# Side-chain replacements in a minibinder against a bacterial protein

The target is a bacterial uracil-DNA glycosylase-like domain-containing protein.

Target sequence: MNLRLYFQYMNAFPSTKKILLVGEAPGHKGCGVTGIPFTSGAAFQDGQHPLLQQLNSQISLPYVESENTATIVWEYLYAKENTPLFWNSFPFHPHPESTQATNRAPTNDEIDEGVRYLREIREWYRPDVVASVGWKGMRGLSKAFPGENFLYIRHPSFGGKRDFISGMENVI

Starting binder sequence: MRPEDMTREQLDAYIAYLQSTLDYLEAQLAASGGRDRAVHRETKRLERELFAAWEEQFRRDAEEARQ

A model of the two together, with the target as the first chain:
Amino acid sequence: MNLRLYFQYMNAFPSTKKILLVGEAPGHKGCGVTGIPFTSGAAFQDGQHPLLQQLNSQISLPYVESENTATIVWEYLYAKENTPLFWNSFPFHPHPESTQATNRAPTNDEIDEGVRYLREIREWYRPDVVASVGWKGMRGLSKAFPGENFLYIRHPSFGGKRDFISGMENVI
Amino acid sequence: MRPEDMTREQLDAYIAYLQSTLDYLEAQLAASGGRDRAVHRETKRLERELFAAWEEQFRRDAEEARQ
């Protein structure tokens, strides 16, 4: 499974600072295809990032899609010293039974299920920095770790690219 | 009025209001390709208010679970 390989390579990937970035839920073109948060099949094809190059030889993709968010994220990360571990507050893509793939926001109950995974990921990875990407990712973090303050990074979608990059520069 | 001064009902309604308004403003940003600076500024303001409200809501939830 691609996600298991992602964690193995991230655990071994050289870094001077461990960073955990938490979004809300997988997108159907990016994480829904790759199983890896904020990462599309096109990021692997075009990816010059050393982590993606290493993973590309081992992962399995049923097909290749492009996702604007994943493109922005991995283009930004290309030359950075540190690569964050990505996670979502609701880690599994809901699969509608219609003929058309769609994204939806998770329910409160789905976020509660994800809280256990989020706590386990943080305990395992032991990040130096935890931040949300998008306000919906902050919901999961605030619920999992009440009373803690987390850095907030604006989601890159729909005109947020500049704010995303600015927020990432405070973390990377 | 600060989130800690609200009743549970007021706090829940305020959070719902903030989430709905943020969804609306994000739709406006999508329509403008992200070029409306006033809408950007307002989303950032409401995000900060939402985070404070969630912090209080979840603090109360955790306190109630211990009782």

All structures and binding outcomes described here are computed predictions, not experimental measurements.

## 1. Asp23 to Lys, Leu29 to Phe, Phe58 to Glu

This variant is predicted to bind more weakly than its parent, the starting binder, which is retained. In the parent, Phe58 on helix 2 rests against target Ser142 and Lys143, while Asp23 and Leu29 on helix 1 only graze the target. The variant cannot be placed reliably. Losing the aromatic ring may matter, as may bringing a lysine near target Lys136.

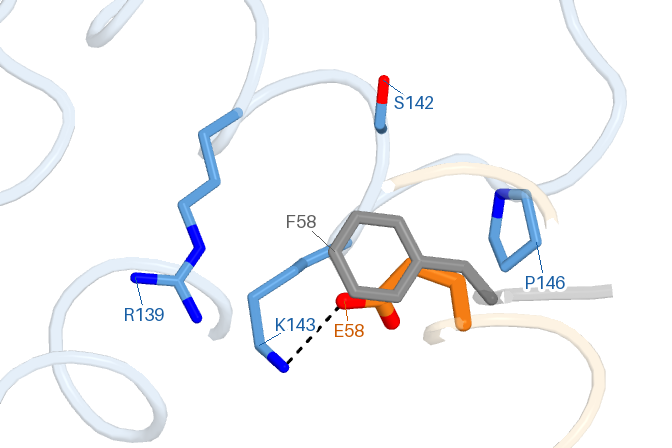
Phe58 to Glu, with the old side chain gray, the new one orange, and target Arg139, Ser142, Lys143 and Pro146 blue. Each close-up shows one of several predicted models, with close polar atoms joined by dashes; a bond that most other predictions lack is treated as absent in the text.

## 2. Asp23 to Tyr, Arg37 to Lys, Glu47 to Met

With these replacements, binding is expected to decrease, so the parent stays. Binder Glu47, on helix 2, lies against target Trp135, hydrogen-bonds to target Tyr152 and forms a salt bridge with target Arg154. Binder Arg37 makes no lasting contact. The variant has no dependable binding mode, and although the missing carboxylate at 47 is a plausible cause, it is not isolated.

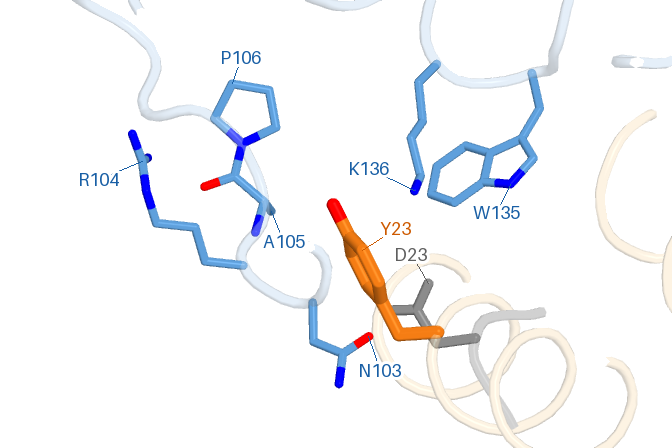
Asp23 to Tyr, with target residues including Arg104, Trp135 and Lys136.

## 3. Thr43 to Trp

Computed binding is essentially unaltered for Thr43 to Trp, and the parent is kept. Both side chains lean on target Arg154 from helix 2. Elsewhere, helix 1 gains contacts, including a salt bridge from Glu26 to target Lys136, while binder His40 and Lys44 lose their polar links to target Arg154 and Asp163. The gains and losses may cancel.

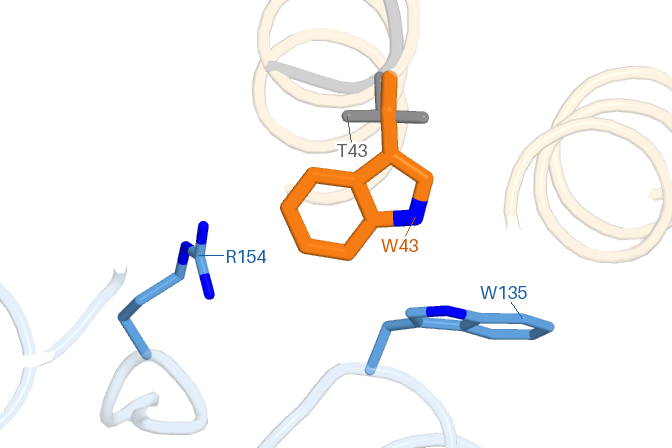
Thr43 to Trp beside target Trp135 and Arg154, with the parent laid onto the new pose.

## 4. His40 to Val

Next to the parent, the His40 to Val variant is modelled to bind about equally well, and it is not adopted. His40, on helix 2, hydrogen-bonds to target Arg154 and touches target Gly159. Valine does neither and only brushes target Asp163, which suggests that the histidine's contacts are dispensable.

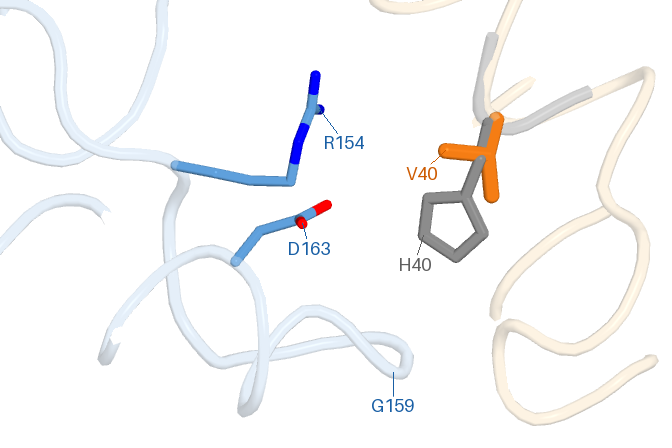
His40 to Val, with target Arg154, Gly159 and Asp163.

## 5. Leu22 to Ser

The Leu22 to Ser variant is expected to bind less avidly than the parent, so leucine stays. From helix 1, Leu22 sits against the indole ring of target Trp135. With serine, no trustworthy complex emerges. A small polar side chain probably cannot supply the nonpolar cover that this ring favors.

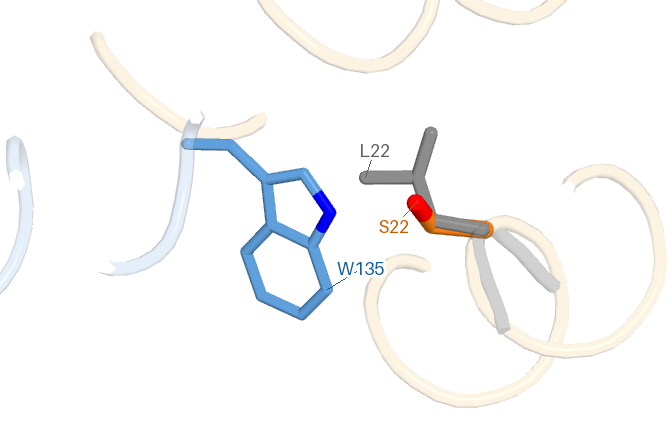
Leu22 to Ser beside target Trp135, with the variant laid onto the parent's pose.

## 6. Glu55 to Lys

In the Glu55 to Lys variant, predicted binding is far stronger, and this design becomes the parent. Glu55, on helix 2, scarcely reaches target Asn149, whereas lysine hydrogen-bonds to that loop residue. Binder Gln19 also gains a hydrogen bond to target Asn108, and binder Ala62 settles against target Pro146.

Lysine's reach and hydrogen-donating amine may secure this end of the helix. Reversing the charge may also suit a target loop that contains Glu148.

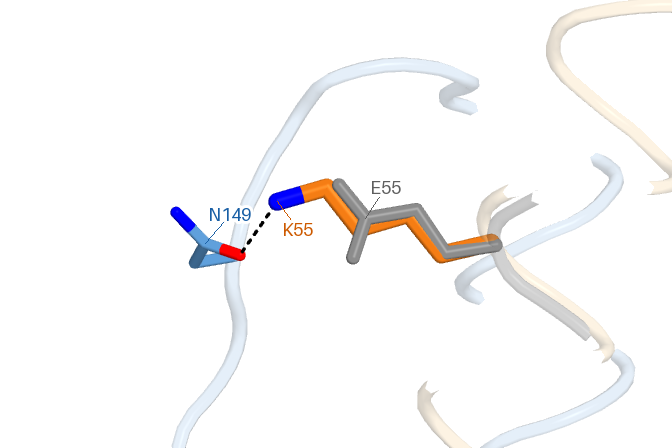
Glu55 to Lys, with target Asn149.

## 7. His40 to Tyr, Trp54 to Tyr, Ala62 to Glu

Binding is expected to fall sharply with these replacements, and the Lys55 parent stands. Its Trp54, on helix 2, spreads across target Trp135, Met138 and Arg139. The variant's position on the target is uncertain. Tyrosine offers a smaller ring at 54, and glutamate at 62 puts a charge where a methyl group meets target Pro146, so either could contribute.

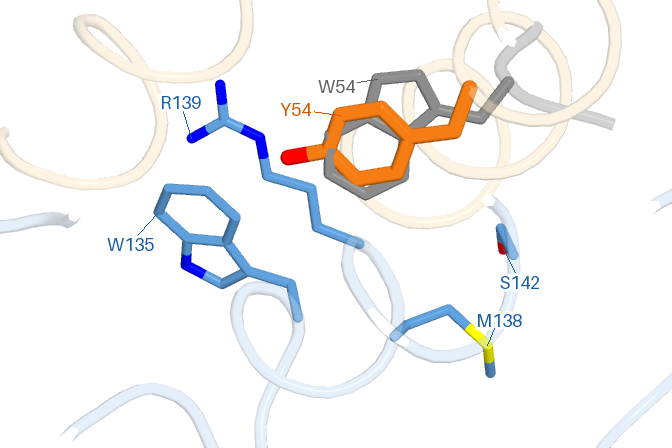
Trp54 to Tyr, with target Trp135, Met138, Arg139 and Ser142.

## 8. Gln19 to Ile, Glu47 to Ile, Trp54 to Val

The computed result is much weaker binding, and the variant is set aside. It yields no credible complex, but its aliphatic side chains could not reproduce the polar bonds of Gln19 to target Asn108 or of Glu47 to target Tyr152 and Arg154. Valine also removes most of the surface at 54. These effects cannot be separated.

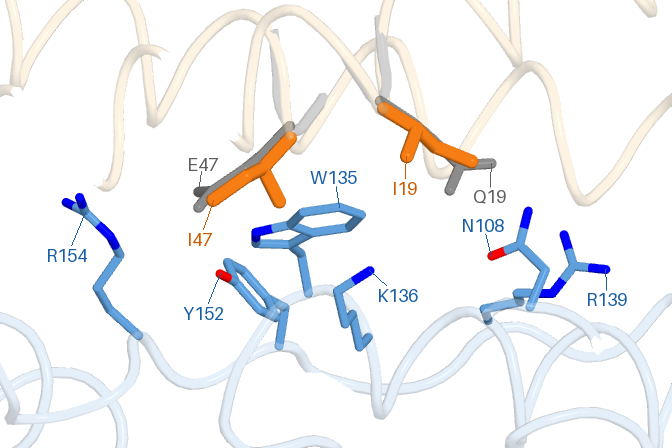
Gln19 to Ile and Glu47 to Ile laid onto the parent's pose, with target Asn108, Trp135, Tyr152 and Arg154.

## 9. Ala30 to Leu, Gly34 to Ser, Ala62 to Leu

Compared with the parent, this variant is predicted to bind far worse and is dropped. Binder Ala30 and Ala62 meet target Phe158 and Pro146, respectively, while Gly34 in the binder's loop skims target Phe158 and Gly159. No reliable arrangement is found for the variant. Leucines may crowd these sites, or serine may restrict the turn between the helices.

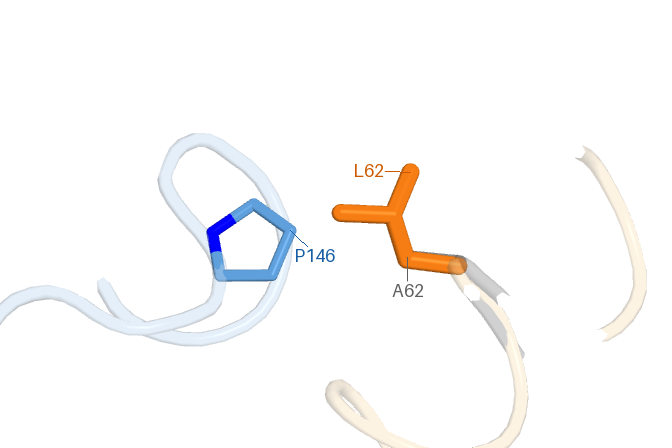
Ala62 to Leu laid onto the parent's pose, beside target Pro146.

## 10. Glu47 to Asn, Leu50 to Val, Ala62 to Gln

This variant is expected to bind much less avidly than the parent, which is retained. Binder Leu50, on helix 2, touches target Trp135, and the shorter valine may fall short of it. Neutral asparagine at 47 cannot keep the salt bridge to target Arg154. With the variant's placement unresolved, the contribution of each replacement stays open.

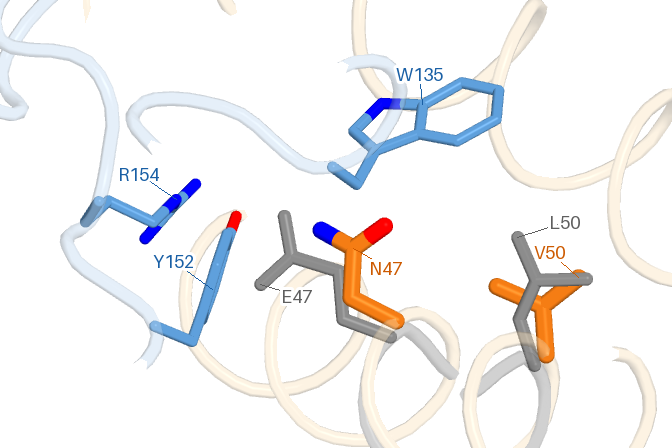
Glu47 to Asn and Leu50 to Val laid onto the parent's pose, with target Trp135, Tyr152 and Arg154.

## 11. Trp54 to Tyr

With Trp54 to Tyr alone, the modelled association is far weaker, so tryptophan stays. The variant has no well-defined binding mode. Aromatic character is apparently not enough here, and the broad indole may be needed to span target Trp135, Met138 and Arg139. This replacement could by itself account for the loss in variant 7, although that does not clear its companions.

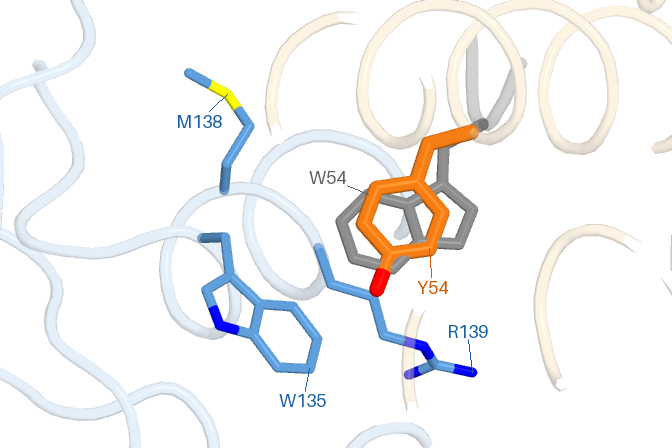
Trp54 to Tyr, with target Trp135, Met138 and Arg139.

## 12. Gln19 to Arg, Leu50 to Ser, Phe58 to Tyr

Once these replacements are made, predicted binding drops steeply, and none is kept. In the parent, Gln19 and Leu50 both contact target Trp135, and Phe58 lies along target Arg139, Ser142 and Lys143. The variant's contacts cannot be assigned. Serine may uncover the target's indole, as suggested for position 22, but the added charge at 19 or hydroxyl at 58 could also interfere.

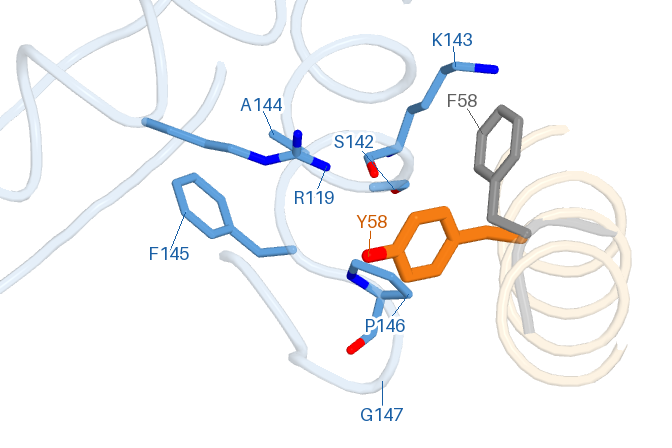
Phe58 to Tyr laid onto the parent's pose, with target residues including Ser142, Lys143 and Pro146.

## 13. His40 to Ala, Glu47 to Tyr, Trp54 to Asp

Computation gives much weaker binding for this variant, leaving the parent in place. No convincing complex is obtained. Since even tyrosine serves poorly at binder position 54, a small charged aspartate facing target Trp135 and Met138 is a likely liability. The carboxylate that pairs binder Glu47 with target Arg154 is also gone.

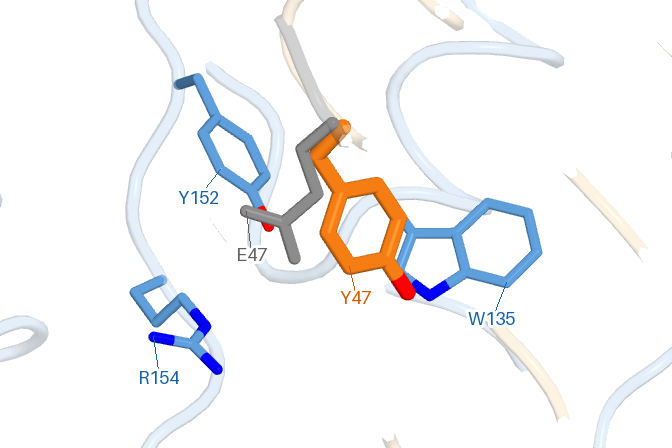
Glu47 to Tyr laid onto the parent's pose, with target Trp135, Tyr152 and Arg154.

## 14. Asp23 to Glu, Thr43 to Ser, Gln57 to Glu

Next to the parent, this variant is predicted to bind better, and all three replacements join Lys55 in the new parent. Asp23 hardly reaches target Trp135 and Lys136. Glutamate, one methylene longer, rests on the former and forms a salt bridge with the latter. On helix 2, Glu57 turns a glancing contact with target Arg139 into a salt bridge.

Ser43, like the parent's threonine, only grazes target Arg154. The new charge pairs are a reasonable explanation, though no replacement is tested alone.

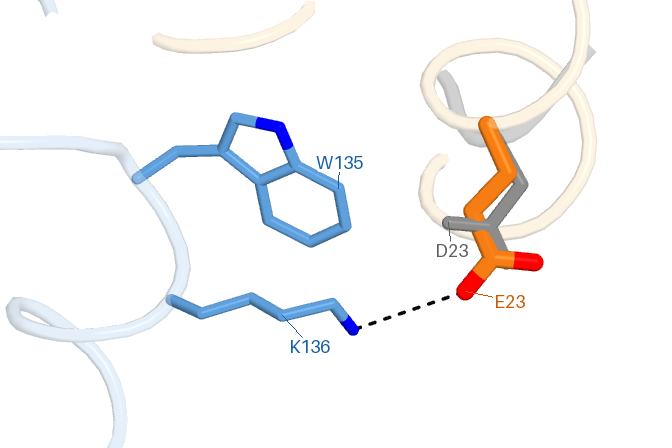
Asp23 to Glu, with target Trp135 and Lys136.

## 15. Arg59 to Ile

The Arg59 to Ile variant is expected to bind far less avidly than the parent and is discarded. Arg59, on helix 2, has no steady partner on the target, whereas isoleucine touches target Gly147. However, binder Gln19 loses target Asn108 and Trp135, and binder Glu23 loses its salt bridge to target Lys136. The local gain may come at the expense of helix 1.

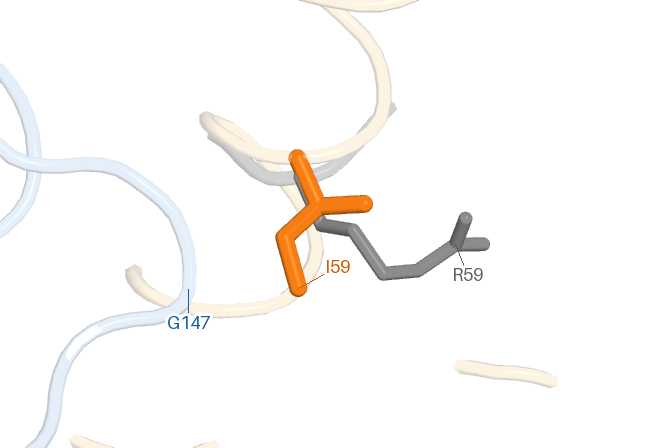
Arg59 to Ile, with target Gly147.

## 16. Gln19 to Val, His40 to Tyr, Asp61 to Glu

In this variant, predicted binding is about as strong as in the parent, which is kept. Val19 still touches target Trp135 but cannot hydrogen-bond to target Asn108. Tyr40 lies against target Arg154, Gly159 and Gly160 and hydrogen-bonds to target Asp163. Glu61 forms a new salt bridge with target Lys143. Meanwhile, the salt bridges of binder Glu23 and Glu57 disappear, so the variant appears to trade one set of interactions for another.

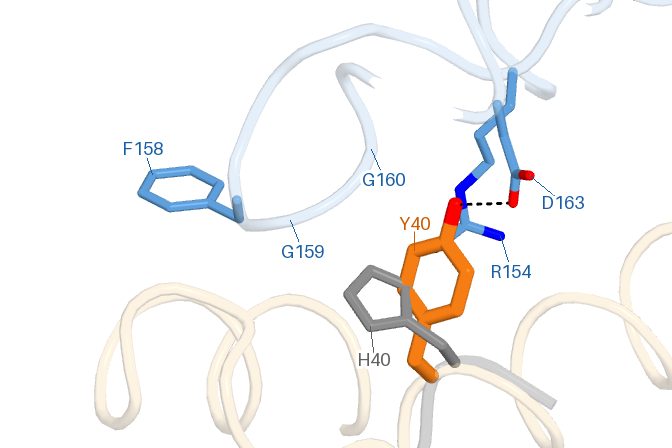
His40 to Tyr, with target Arg154, Phe158, Gly159, Gly160 and Asp163.

## 17. Lys55 to Leu

With Lys55 to Leu, binding is expected to decrease greatly, and lysine is retained. Leucine cannot hydrogen-bond to target Asn149, and the binder is modelled in a different pose, with Leu55 against target Tyr117, Glu120 and Ile121. This suggests that lysine contributes something of its own in variant 6, beyond removing a negative charge.

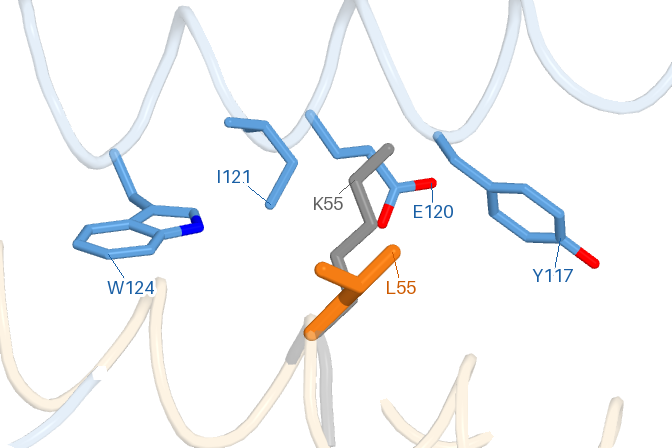
Lys55 to Leu beside target Tyr117, Glu120, Ile121 and Trp124, with the parent laid onto the new pose.

## 18. Leu22 to Tyr, Ala30 to Gly, Ser43 to Asp

Computed binding is much weaker for this variant, and the parent stands. Its placement is too uncertain to define contacts. Tyrosine may fit poorly where Leu22 meets target Trp135, while glycine at 30 removes the methyl group touching target Phe158 and may loosen helix 1. The effect of Asp43 near target Arg154 is unknown.

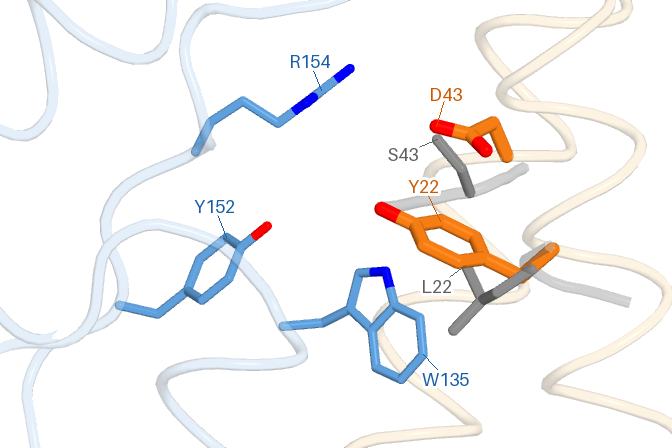
Leu22 to Tyr and Ser43 to Asp, with target Trp135, Tyr152 and Arg154.

## The resulting design and the target's preferences

The best design is variant 14, which carries Asp23 to Glu, Thr43 to Ser, Glu55 to Lys and Gln57 to Glu. It is predicted to bind far better than the starting binder, with a confidently modelled interface.

Final binder sequence: MRPEDMTREQLDAYIAYLQSTLEYLEAQLAASGGRDRAVHRESKRLERELFAAWKEEFRRDAEEARQ

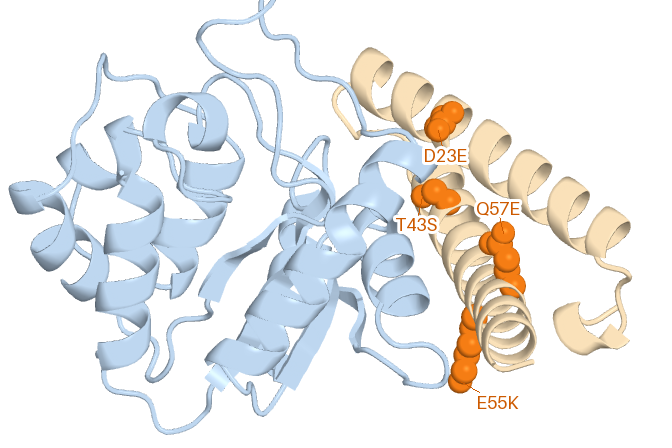
The final complex, with the target pale blue, the binder pale orange and the side chains that differ from the start as orange spheres.

The predictions favor a nonpolar cluster around target Trp135, built from binder Leu22, Leu50, Phe51 and Trp54. Single replacements support leucine at 22 and especially tryptophan at 54. Lysine at 55, reaching target Asn149, gives the clearest predicted gain.

Around this core, the models favor glutamates at binder positions 23, 47 and 57, facing target Lys136, Arg154 and Arg139, along with phenylalanine at 58 and alanines at 30 and 62. These preferences rest on contacts and combined replacements. Binder positions 40 and 43 tolerate quite different side chains.

The predictions argue against shrinking the core residues or making them polar, and against leucine at 55 or isoleucine at 59. They favor adding contacts at the edge only when those already made by both helices are preserved.